Redesigning a minibinder against a DUF1801 protein

The target is a DUF1801 domain-containing protein from Alphaproteobacteria.

Target sequence: MTDPASAGDALAAFLAARVRPEHRAIVLRIVADFAAVAPDVTLRMRGGTEKYIPVPVFRLTRDIAAISPSRSAVTLSFTAGASFDDPFHRLGGAGKMSRTIRITRIEDYPTAAVAHYMRQAVAADRAR

Starting binder: EEFFEEVVDLVFLAFPGRSRRFLRELRRKLRRFYRRYRRRRGRPGEELEDEMYDIAEDFARER

Co-folded model of the target and the binder:
Amino acid sequence: MTDPASAGDALAAFLAARVRPEHRAIVLRIVADFAAVAPDVTLRMRGGTEKYIPVPVFRLTRDIAAISPSRSAVTLSFTAGASFDDPFHRLGGAGKMSRTIRITRIEDYPTAAVAHYMRQAVAADRAR
Amino acid sequence: EEFFEEVVDLVFLAFPGRSRRFLRELRRKLRRFYRRYRRRRGRPGEELEDEMYDIAEDFARER
């Protein structure tokens, strides 16, 4: 299990270094909502080099989701998203197994859809 | 298999803006590693994921 204090420091560094100020609230909201849906979820910083940011990855028994910031949006990717029921029609992406939801502004954060997808990510991990 | 594909999709998120050629070559390298791993151990898990990330980091550093 990742030390919460160490994970918090790494997340803060990620926000400061790689996330535009207007997108930081989106990232923080995702982290808070995941913690509410899955209290046991851990967050790790994975990937990256000196030139490429490591990204926050959410893990239960395996990695289930990741945050990818860009100039125009924050993307939340679900590793098993191809298996999800999508009643909100907000999942996109071209991955073989993964699907994504793209959030451009905190005001447009689709709380119900994100929570639903997070619950499905948890269910997919438990079904292993 | 589904586990390999899930990990590859995550790894690719860590390298935005890379060419299709870069990603195709990285995928081949990860698949070769995965096949060797399966023959020796047979169990996907955190160690496999961590090694795939390490391979991708080294690959990206070389380019």

Every structure and outcome here is a computed prediction, with no binding measurement behind it.

1. Q: What does D50L + A60S do? In the binder's third helix, D50 forms a salt bridge with target R46, while A60 grazes target T49. A: Predicted affinity falls, and the starting design remains the parent. The variant has no reliable pose. Leucine cannot pair with arginine as aspartate does, which may matter, but the two replacements are not tested separately.

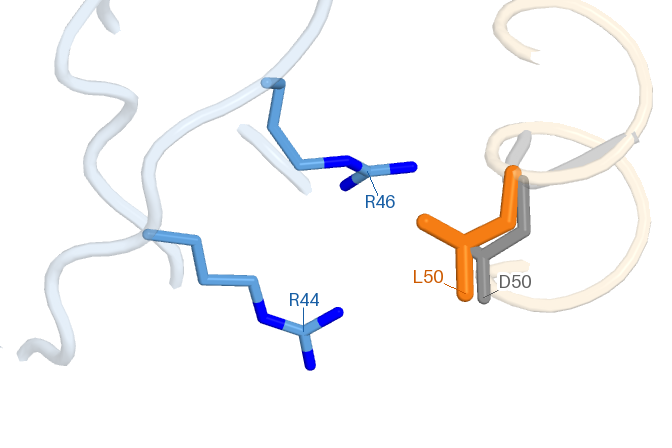
D50L, laid onto the parent's pose near target R44 and R46, with the old side chain gray, the new one orange and target residues blue. Only one of the repeated predictions is pictured each time, with dashes for its possible hydrogen bonds; the description keeps to bonds found in a majority of the models.

2. Q: How does E6Q + E57V fare? E6, in the first helix, pairs with target R62 and rests on T79 and M97. E57, in the third, lies against target G47. A: Predicted affinity is about the same, so the parent stays. Q6 keeps the packing and trades the salt bridge for a hydrogen bond to target R128, and V57 still touches G47. Neither charge seems essential in this parent.

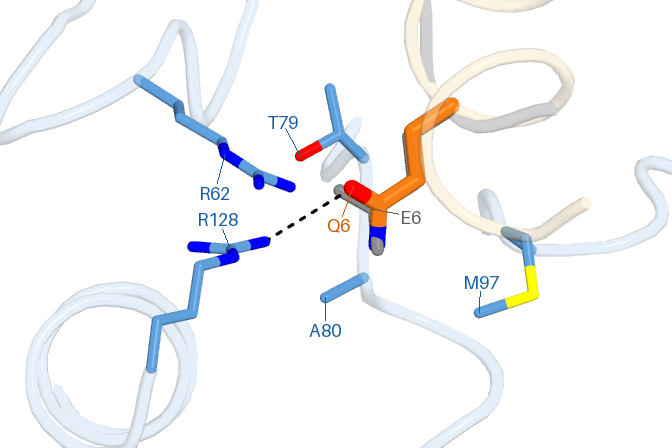
E6Q with target R62, T79, A80, M97 and R128.

3. Q: What happens with L10F? This first-helix leucine sits against target V57, D63 and T79. A: Predicted affinity falls, and the replacement is dropped. No dependable pose emerges, so the reason is a guess: a rigid ring may be too bulky for the space leucine fills.

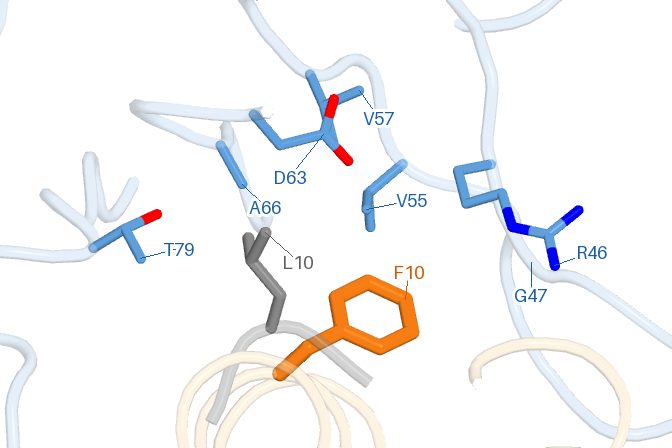
L10F among target R46, V57, D63, A66 and T79.

4. Q: And L13V? Further along that helix, L13 lies across the target's strand residues A66, S68 and S77. A: Predicted affinity holds steady, and the parent is unchanged. The shorter valine only brushes those three residues, and binder E57 loses touch with target G47. A smaller nonpolar side chain appears tolerable here, at least in this parent.

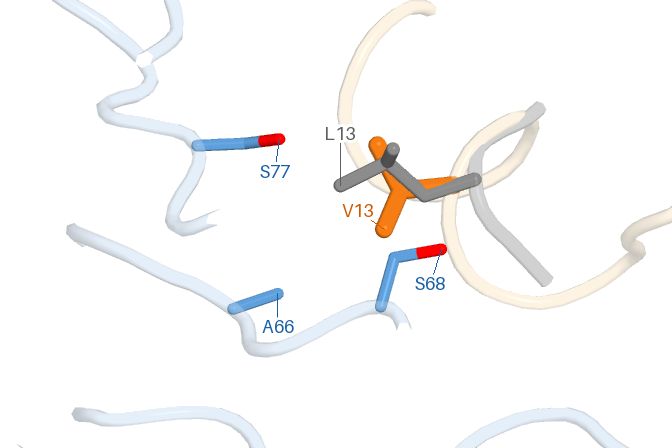
L13V beside target A66, S68 and S77.

5. Q: What does L13N do at the same spot, where leucine covers target A66, S68 and S77? A: This time predicted affinity falls, and leucine stays. The variant cannot be placed with confidence. Since valine is tolerated, the likelier problem is asparagine's polarity or its weaker tendency to form a helix, rather than size alone.

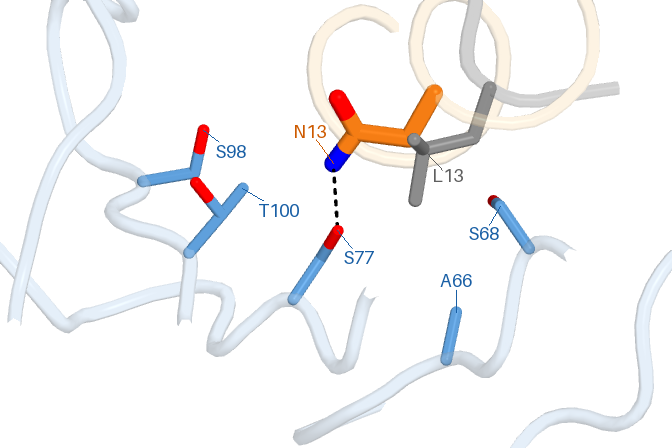
L13N with target A66, S68, S77, S98 and T100.

6. Q: What comes of F15Y + Y53W? F15, in the loop after the first helix, skims target G48 and T49. Y53, in the third helix, leans on target R46. A: Predicted affinity rises sharply, and this becomes the parent. Y15 settles against the target's G47–T49 loop and hydrogen-bonds to the G48 backbone. W53 covers target R46, G47 and V57 and hydrogen-bonds to D63. Both rings combine packing with a polar anchor, a plausible source of the gain, though their shares are unknown.

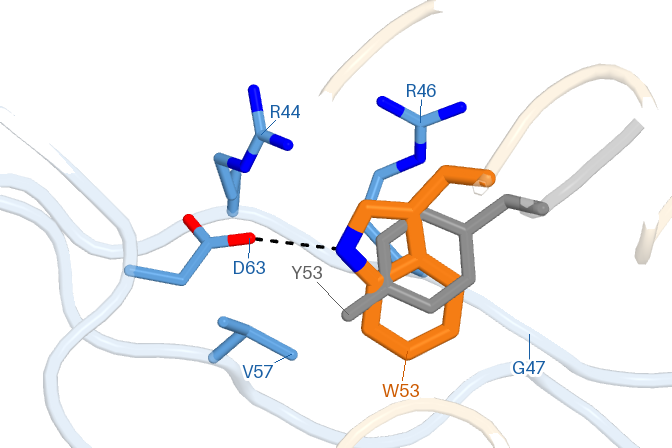
Y53W with target R44, R46, G47, V57 and D63.

7. Q: How does D9I + L13K compare? D9, in the first helix, hydrogen-bonds to the target backbone at K96, M97 and S98, and to the S98 side chain. L13 covers target A66, S68 and S77. A: The pair lowers predicted affinity and is discarded. I9 touches S98 but makes none of those bonds. K13 keeps S77 and makes a backbone hydrogen bond with S68, but leaves A66. Losing either the polar grip or the nonpolar cover could be responsible.

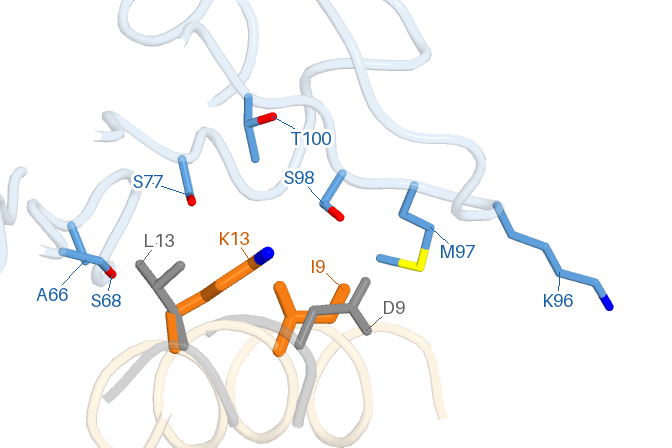
D9I and L13K with target A66, S68, S77 and K96–S98.

8. Q: What about L10Y + Y15E? L10 now contacts target D63, A66 and T79, while Y15 lies along target G47–T49 and bonds to G48. A: Predicted affinity falls steeply, so the parent stands. There is no trustworthy pose to inspect. Tyrosine may crowd position 10, as suspected for phenylalanine, and glutamate removes the ring that covered the target loop.

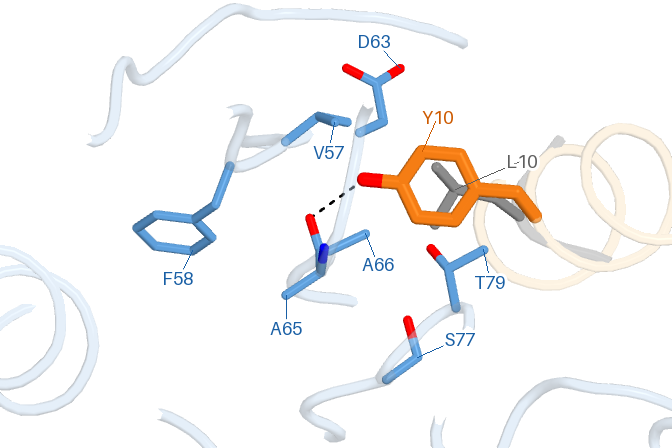
L10Y among target V57, D63, A66, S77 and T79.

9. Q: Where does E6A + W53F lead? E6 pairs with target R62 and R128 and touches M97. W53 spans target R46, G47 and V57 and bonds to D63. A: Predicted affinity falls, and neither replacement is kept. A6 touches T79 and M97 without salt bridges. F53 retains R46 and G47 but misses V57 and, lacking tryptophan's ring NH, cannot bond to D63. Binder D50 and E57 also lose salt bridges. Round 2 makes the smaller ring the likelier culprit, without isolating it.

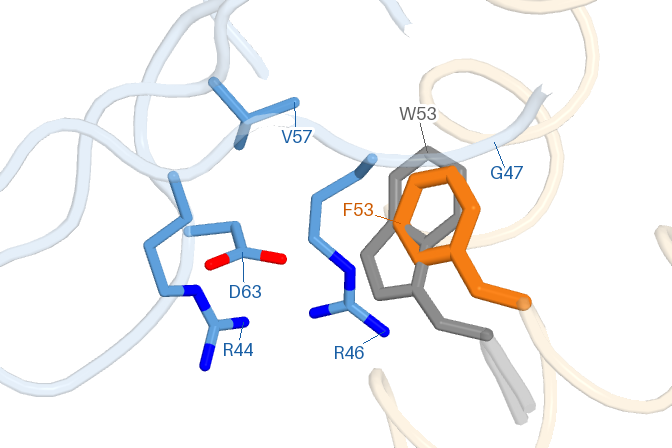
W53F with target R44, R46, G47, V57 and D63.

10. Q: What is the effect of E57D? In this parent, E57 forms a salt bridge with target R46 and both touches G47 and bonds to its backbone. A: Predicted affinity falls, so glutamate stays. D57 keeps only the G47 packing, and the salt bridge from binder D54 to target R46 disappears too. Aspartate has the same charge but is one carbon shorter, apparently too short for these bonds, which E57 did not yet make in round 2.

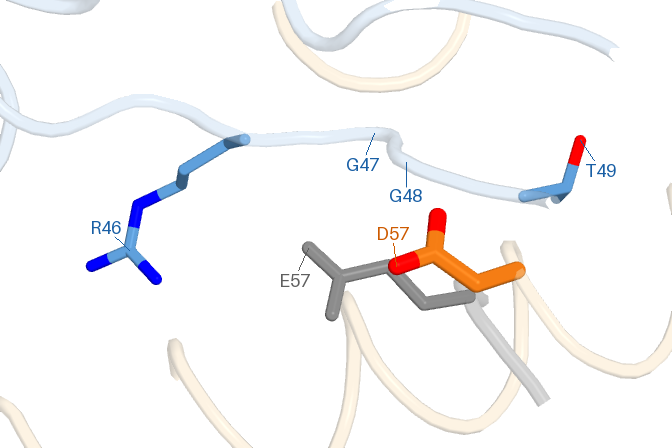
E57D beside target R46, G47, G48 and T49.

11. Q: And D9E? D9 rests on target S98 and hydrogen-bonds along the K96–S98 loop. A: Predicted affinity rises, making this the new parent. E9 preserves those hydrogen bonds and now packs against target G95, K96 and M97. The extra carbon probably lets the side chain lie along the loop while its carboxylate still reaches the backbone NH groups.

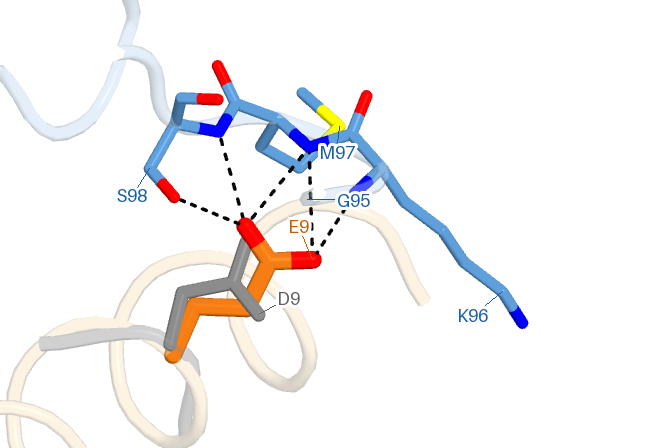
D9E with target G95, K96, M97 and S98.

12. Q: What does E6M + E62R bring? E6 pairs with target R62 and R128 and touches M97. Binder E62, near the chain's end, has no lasting target contact. A: Predicted affinity rises, and both replacements are carried forward. M6 gives up the salt bridges and nestles against target T79, A80 and M97, a patch that plausibly suits a flexible nonpolar chain. Binder A14 and Y15 gain contacts with target G47. The new arginine stays off the target, but an indirect contribution cannot be excluded.

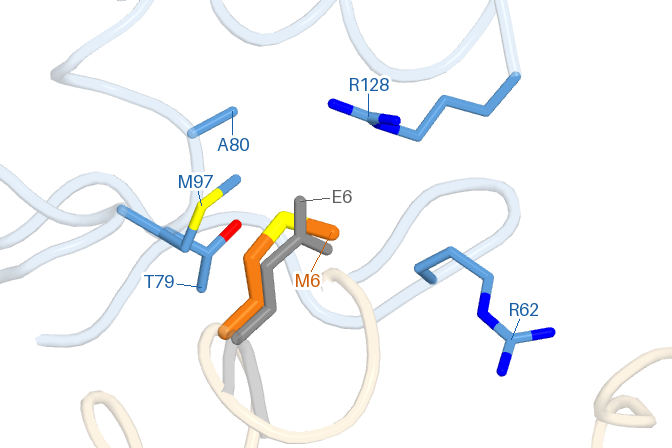
E6M with target R62, T79, A80, M97 and R128.

13. Q: How does L13V + E49Q turn out? L13 covers target A66, S68 and S77, with a backbone hydrogen bond to S68. E49, in the third helix, pairs with target R59 and R62, packs against R62 and D63, and bonds to the D63 backbone. A: Predicted affinity falls, and the parent is retained. V13 touches only S77. Q49 loses both salt bridges while keeping the other contacts, and binder G45 and E46 lose backbone bonds. L13V alone was neutral in an earlier parent, which points tentatively to the missing charge.

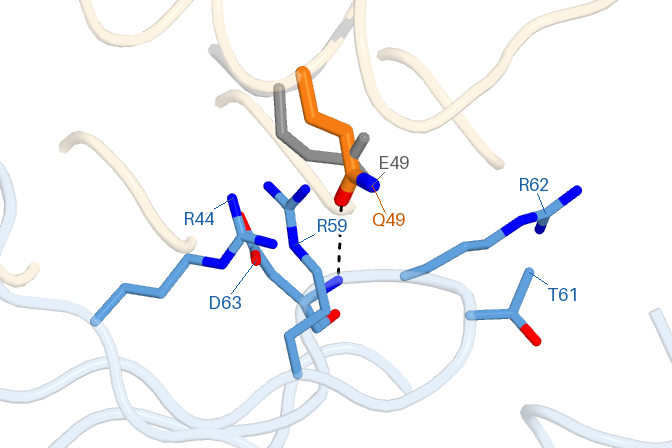
E49Q with target R44, R59, T61, R62 and D63.

14. Q: What happens with E49Q + I55A? E49 bridges target R59 and R62, whereas I55, on the same helix, makes no persistent contact with the target. A: A large fall in predicted affinity rules the pair out. Q49 again lacks both salt bridges, and A55 remains away from the target. The deeper fall than in round 13 hints that isoleucine supports the binder's own fold, something the interface contacts cannot confirm.

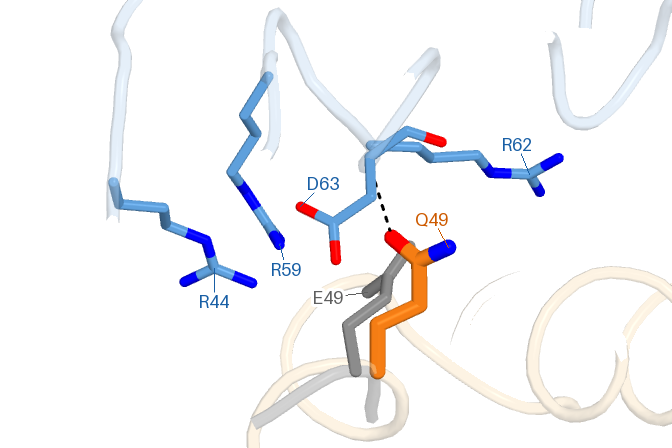
E49Q beside target R44, R59, R62 and D63.

15. Q: What about L48A + E57V? L48, in the third helix, hardly reaches target R62. E57 bonds to target R46 and the G47 backbone. A: Predicted affinity falls a long way, and the parent stays. A48 has no stable target contact, V57 merely rests on G47, and binder E9 and L13 lose contacts too. E57V was tolerated in round 2, but now it has bonds to lose. Trimming L48 may also loosen the binder's core.

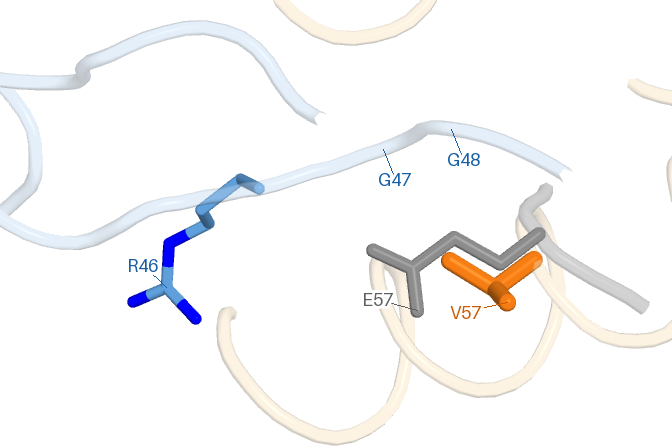
E57V with target R46, G47 and G48.

16. Q: What follows from E9D + L13N? E9 packs and hydrogen-bonds along the target's G95–S98 loop, and L13 covers target A66, S68 and S77. A: Predicted affinity falls markedly, so both are set aside. D9 keeps the backbone bonds but loses the packing on K96 and M97 and the bond to the S98 side chain. N13 holds S68 and S77 but leaves A66. Rounds 5 and 11 suggest that both replacements contribute.

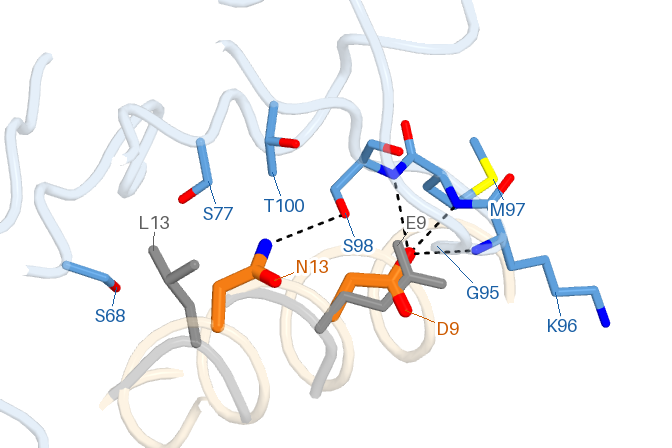
E9D and L13N with target S68, S77 and G95–S98.

17. Q: What does E46G do? Binder E46, in the loop before the third helix, makes a backbone hydrogen bond with target R59. A: Predicted affinity falls, and the parent is kept. G46 only grazes target R59 and T61, while binder L13, A14 and Y15 each lose a contact. Glycine can still make backbone bonds, so added loop flexibility or the loss of a negative charge near the target's arginines may be the cause.

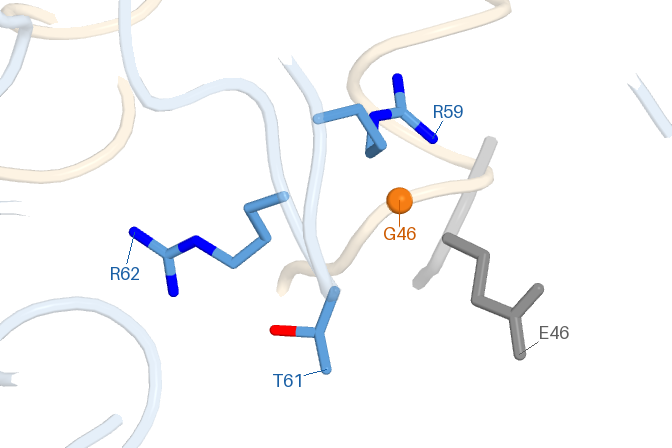
E46G near target R59, T61 and R62.

The best design is the one from round 12. It carries E6M + D9E + F15Y + Y53W + E62R, with a confidently modelled interface and a predicted affinity far above that of the start.

Final binder: EEFFEMVVELVFLAYPGRSRRFLRELRRKLRRFYRRYRRRRGRPGEELEDEMWDIAEDFARRR

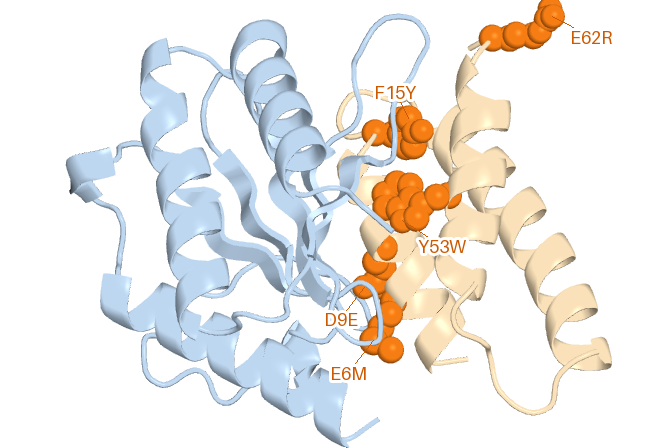
The final complex, with the target pale blue, the binder pale orange and side chains that differ from the start as orange spheres.

So what does this target want? Along the binder's first helix, the predictions favor glutamate at 9 to grip the target's G95–S98 loop, and leucines at 10 and 13 over the target's strands. Methionine at 6 appears to suit target T79, A80 and M97. They also favor aromatic residues that can donate a hydrogen bond: tyrosine at 15 against target G47–T49, and tryptophan at 53 reaching target V57 and D63. Acidic residues at binder positions 49, 50, 54 and 57 meet target R44, R46, R59 and R62, with the longer glutamate preferred over aspartate at 57.

The predictions argue against aromatic rings at binder position 10, asparagine at 13 and glycine at 46. With less certainty, since these replacements come in pairs, they also discourage lysine at 13, removing the charge at 49 or 50, and shrinking L48 or I55, which may support the binder's fold despite making little or no contact with the target.